# A helical minibinder against ATP synthase subunit delta

A loop lysine marked the binding site on ATP synthase subunit delta from Clostridium acetobutylicum, offering both a hydrocarbon stem to lean on and a charged tip for hydrogen bonds. Every structure and effect on binding described here was computed, not measured.

Target sequence: MYEFLDRRYALALYEVGEKNQKLEEYINDFGEIVHLLKNDENINQVVNHPQISTSEKKKIFMEIFKGKIDEKLLNFLLLLLEKKRIHDAEGILTQLNKISLEKHNKVVAEVRTVIPLTDNEKTTLASKLSAKYNKIIIFKEIIDKTIIGGVYVRVGDDVIDGTIKFKLESMKKVMLKEE

Starting binder, 73 residues: SKEARRRQIKLELIKGQLAYLNRKNNLETRIKDLKARGEDPDLVKELERQLKAANEAYAAMKARYEALMAAVN

The binder met the target through helix 1. Its K10, L13 and I14 gathered around that lysine, target K68, and its Q17 hydrogen-bonded to it. Toward one end of the helix, binder R7 paired with target D29. Toward the other, binder L18 lay against target I43 and I64, and binder N22 hydrogen-bonded to target N42 and Q45. This design was the first running best.

## The acidic patch and the hydrophobic centre

The first mutant combined R7->V and I14->R, and predicted binding fell steeply. Binder R7 had formed a salt bridge with target D29, and I14 had rested against target F65 and K68. The mutant could not be placed reliably on the target. Losing a charge pair and pushing a charge into a nonpolar contact were both plausible causes, but their shares could not be separated.

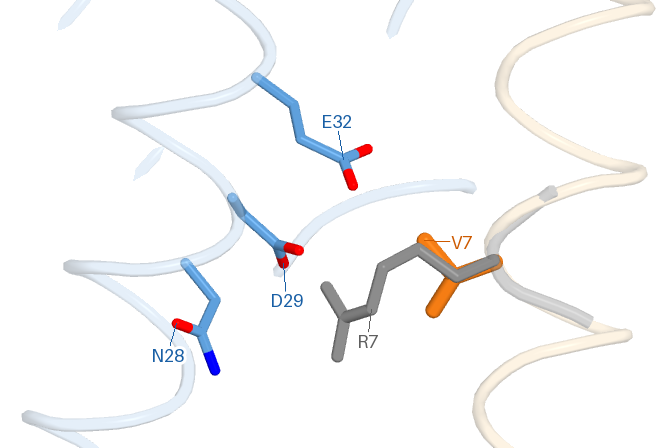
R7->V laid onto the earlier design's pose near target N28, D29 and E32, with the old side chain gray, the new one orange and the target's residues blue. Dashes in these pictures mark polar contacts in a single prediction; the description keeps to bonds found in a majority of the models.

Under I14->L alone, predicted affinity dropped sharply. Where isoleucine had fitted against target F65 and K68, leucine left the binder without a trustworthy docked position. The two side chains are equal in size and differ in where they branch, which suggested that shape mattered here.

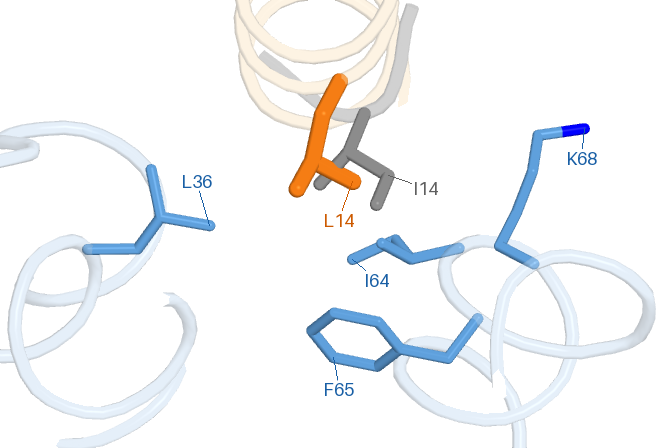
I14->L with target L36, I64, F65 and K68.

The binder carrying L18->I roughly matched the running best in modelled binding. Isoleucine kept the contacts with target I43 and I64 and also reached N42, so this part of the hydrophobic surface appeared to accept either branching pattern. The substitution was not kept.

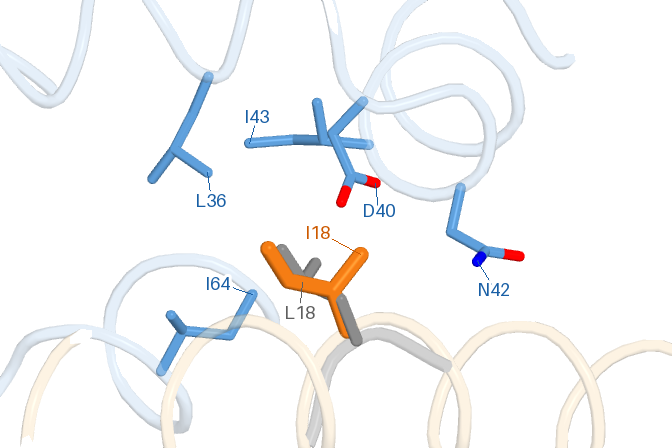
L18->I among target L36, D40, N42, I43 and I64.

In the L11->R mutant, binding was predicted to be stronger than in the running best. Binder L11 had made no steady contact, whereas arginine formed a salt bridge with target E32. Elsewhere, binder L18 picked up target L36, while binder K15 and L21 lost their contacts with target L36 and E63, respectively. A polar side chain probably suited this acidic edge better than leucine had. This mutant became the running best.

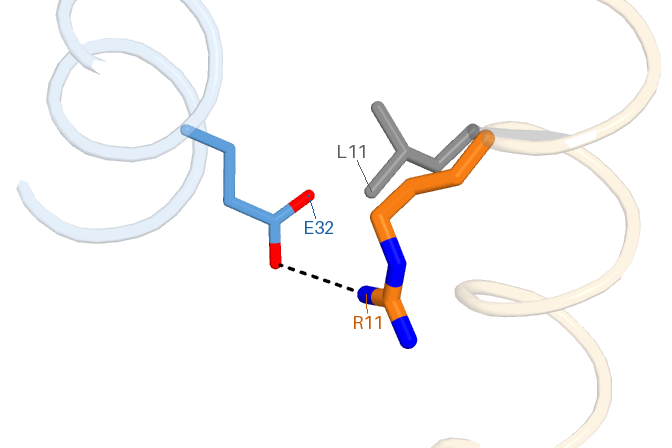
L11->R beside target E32.

For I14->W, computed binding moved in no clear direction. Isoleucine had been touching target I64, F65 and K68, and tryptophan extended this to target I33, L36 and I69. Binder K10 left target K68 to pair with target D29, and binder Y65 came against K68. However, binder R7 lost its bridge to D29, and Q17 its hydrogen bond to K68. The added nonpolar contact may have been offset by the disturbed polar ones. I14 stayed.

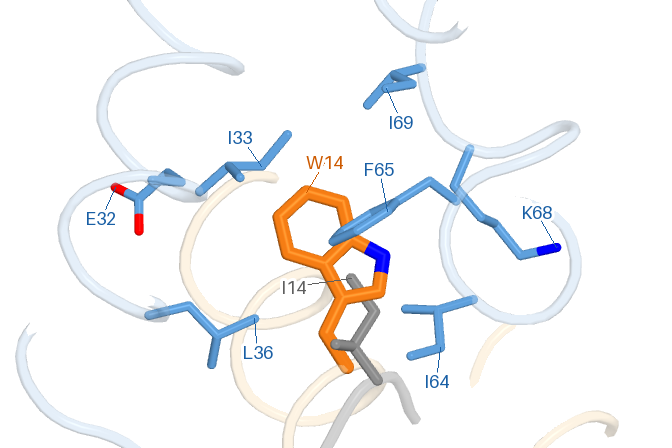
I14->W with target E32, I33, L36, I64, F65, K68 and I69.

Under L18->H, expected affinity went far down. Leucine had nestled among target L36, I43 and I64, and no dependable complex emerged with histidine. A polar ring was probably a poor partner for these aliphatic side chains, which cannot satisfy its hydrogen-bonding groups.

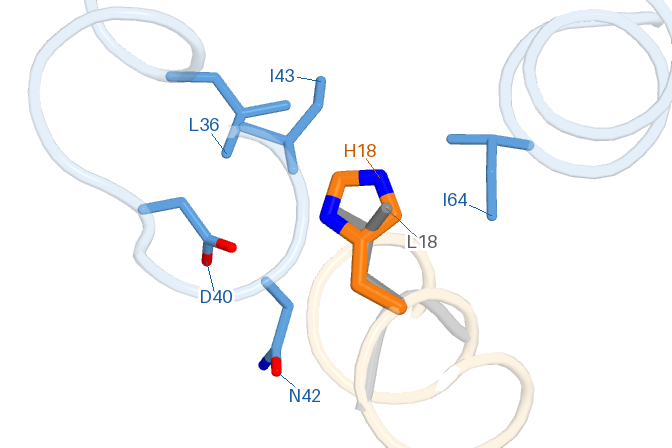
L18->H laid onto the earlier design's pose, with target L36, D40, N42, I43 and I64.

The binder carrying R7->M underperformed the running best in predicted binding. In the running best, arginine bridged to both target D29 and E32, whereas methionine only grazed D29. Methionine is also long and flexible, so the missing positive charge was the likely cause.

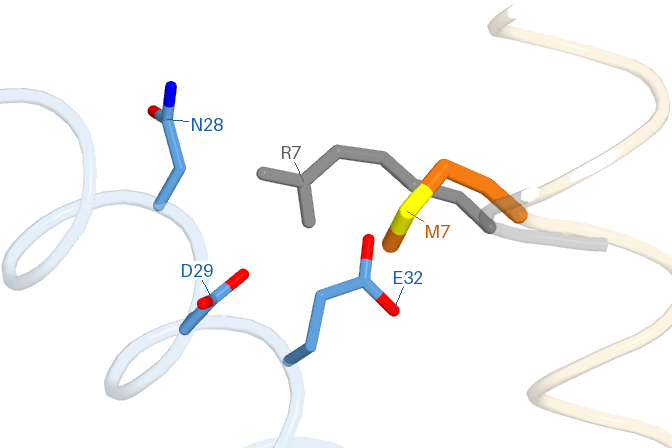
R7->M near target N28, D29 and E32.

## Around the loop lysine and its neighbouring helix

In the mutant with I14->L and Y65->S, modelled binding was far weaker than in the running best. Binder I14 had sat against target I64, F65 and K68, while Y65, on helix 2, had no stable partner. The mutant's position on the target was uncertain. I14->L had caused a similar fall by itself and could have accounted for this one, leaving the effect of Y65->S unknown.

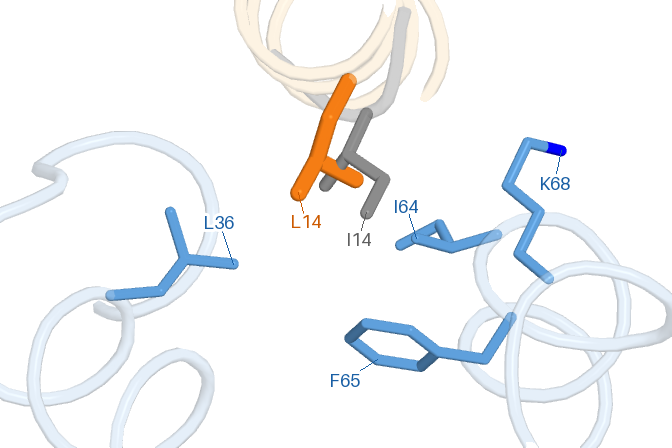
I14->L in the double mutant, with target L36, I64, F65 and K68.

For L13->H together with K62->L, the direction of predicted binding was upward. Histidine lay against target K68, as leucine had. On helix 2, binder K62 had only brushed target E63, and L62 made no lasting contact. Binder Y65 newly settled against target K68. These small shifts did not clearly explain the gain, and neither substitution was tested alone. Both were carried into the running best.

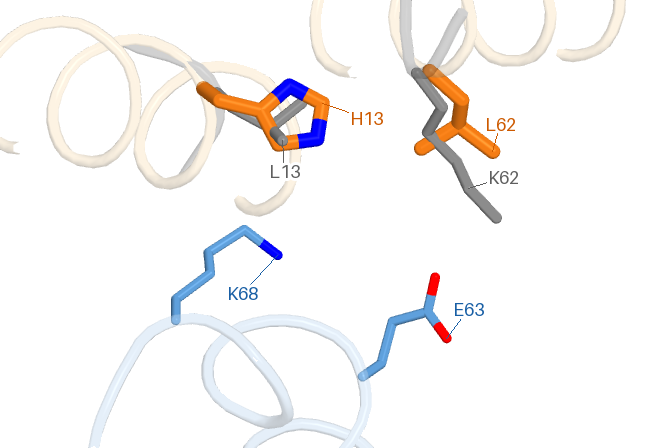
L13->H and K62->L with target E63 and K68.

Under L21->F, predicted affinity rose greatly. Leucine had skimmed target I60, E63 and I64, and the larger phenylalanine pressed against those same residues. Further along helix 1, binder N22 came against target Q45, binder N25 met target I52, and binder N26 hydrogen-bonded to target H49. Binder K10 lost a hydrogen bond to the backbone of target K68. The ring seemed to fill space that leucine could not, perhaps helping to seat the rest of the helix. This mutant became the running best.

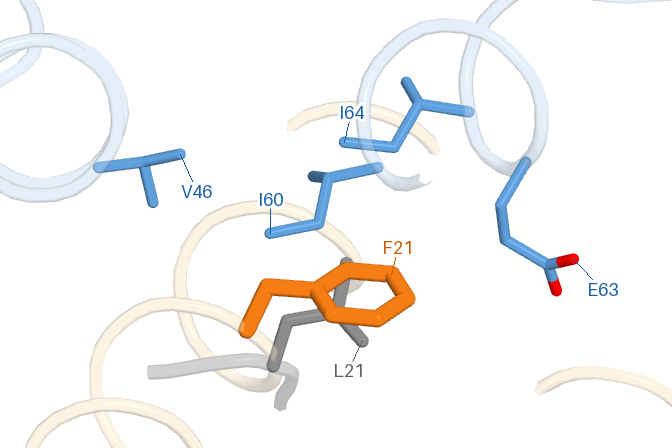
L21->F with target V46, I60, E63 and I64.

The binder carrying Q17->I fell far short of the running best in computed binding. Glutamine had lain along target I64 while hydrogen-bonding to target K68, and the mutant had no credible bound arrangement. Isoleucine is nonpolar and branches close to the backbone, so it probably could not replace an amide reaching toward the lysine.

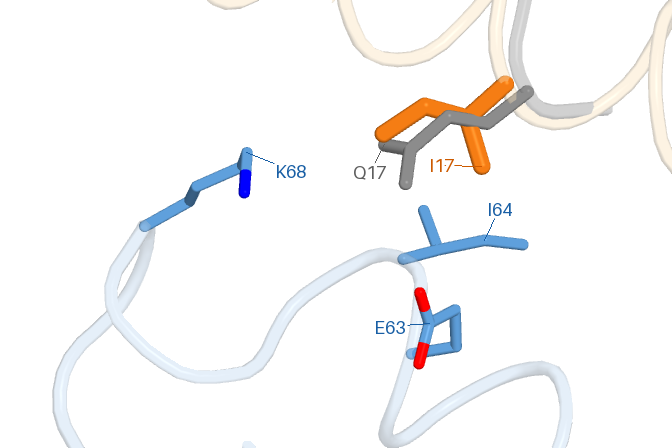
Q17->I with target E63, I64 and K68.

## The polar margins and the surface between them

In the N22->Y mutant, the predicted association was weaker than in the running best. Tyrosine stayed in contact with target N42 and Q45 but lacked asparagine's hydrogen bond to N42. Binder N26 also lost its hydrogen bond to target H49, and binder T29 parted from target Q51. The bulky ring may have kept this stretch of helix from sitting closely.

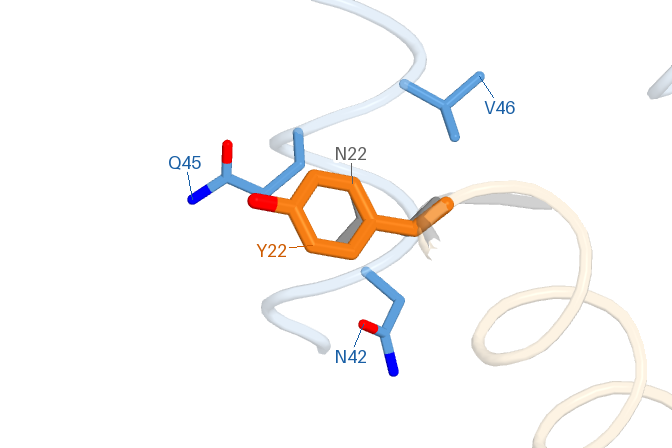
N22->Y with target N42, Q45 and V46.

For R11->H, expected binding showed no real shift. The salt bridge to target E32 disappeared, and histidine found no regular partner. Binder K15, which was touching target L36 again in the running best, lost that contact. The earlier gain from L11->R therefore could not simply be credited to the salt bridge. Replacing leucine with something polar may have been enough, or the bridge may have mattered less in this background. R11 was retained.

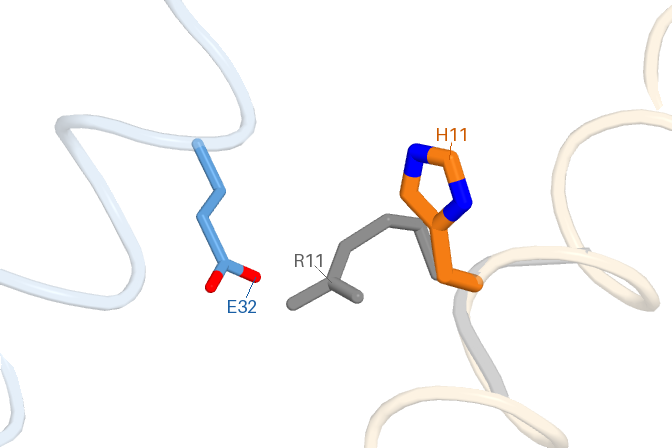
R11->H beside target E32.

Under L18->I, now tried alongside F21, modelled affinity held about steady. Isoleucine kept target I43, gave up L36 and I64, and gained N42, while binder N22 reached target V46. As before, the position appeared to tolerate either aliphatic side chain, and L18 remained.

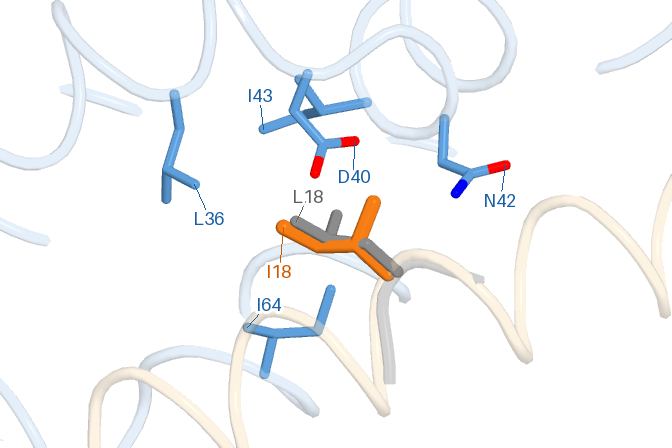
L18->I with target L36, D40, N42, I43 and I64.

## The far end of helix 1

The binder carrying D33->H was about level with the running best in predicted binding. Aspartate had hydrogen-bonded to target Q51, and histidine made no persistent contact. That peripheral bond was probably worth little, since water competes well for exposed polar groups. D33 was kept.

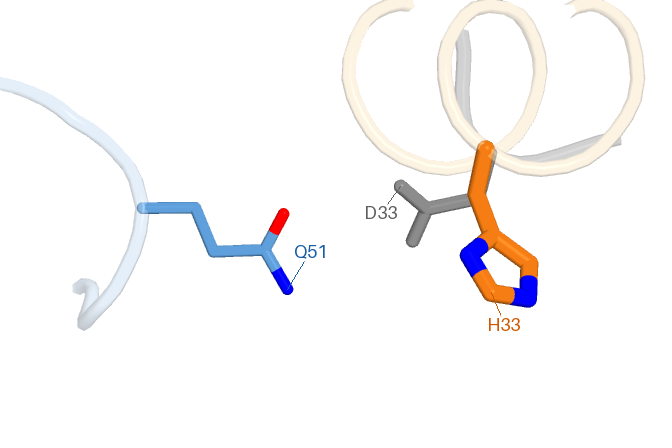
D33->H near target Q51.

In the R30->Q mutant, computed binding was about as strong as in the running best. Neither side chain engaged the target steadily, which was consistent with the charge being dispensable here. The running best was unchanged.

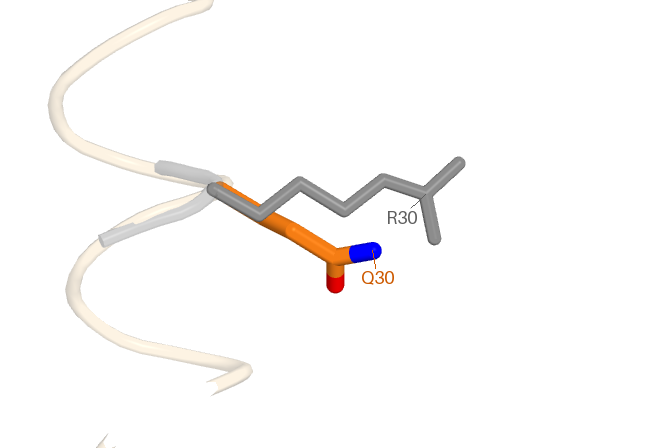
R30->Q, with no target residue close enough to be drawn.

## The whole interface

The best design overall carried L11->R, L13->H, L21->F and K62->L, and was predicted to bind far better than the start.

Final sequence: SKEARRRQIKREHIKGQLAYFNRKNNLETRIKDLKARGEDPDLVKELERQLKAANEAYAAMLARYEALMAAVN

Its interface was modelled with confidence. Helix 1 ran from target D29 and E32, across the hydrophobic centre, to the target loop bearing H49, Q51 and I52. From helix 2, binder Y58 hydrogen-bonded to target E63, and binder Y65 leaned on target K68.

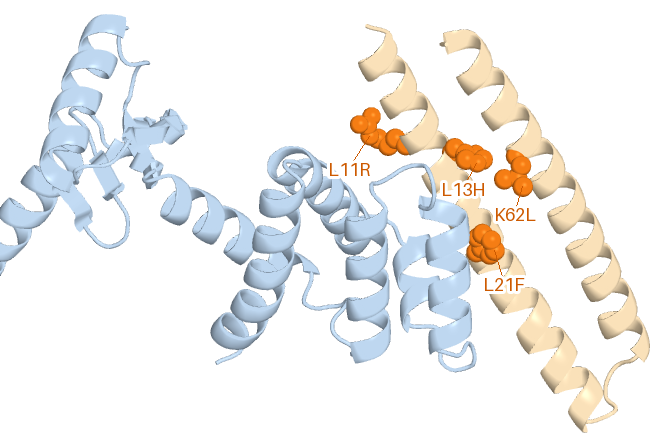
The final complex, with the target pale blue, the binder pale orange and the side chains that differ from the start as orange spheres.

The predictions favored a binder with a nonpolar centre facing target L36, I43, I60, I64 and F65. That meant phenylalanine at binder position 21, leucine or isoleucine at 18, and isoleucine at 14, where tryptophan did about as well. Around this centre they favored arginine at 7 for target D29 and E32, glutamine at 17 for target K68, and asparagine at 22 for target N42. Binder position 11 accepted arginine or histidine, H13 and L62 were supported only as a pair, and positions 30 and 33 tolerated the changes tried. The predictions argued against methionine at 7 and tyrosine at 22, and most strongly against leucine at 14, isoleucine at 17 and histidine at 18.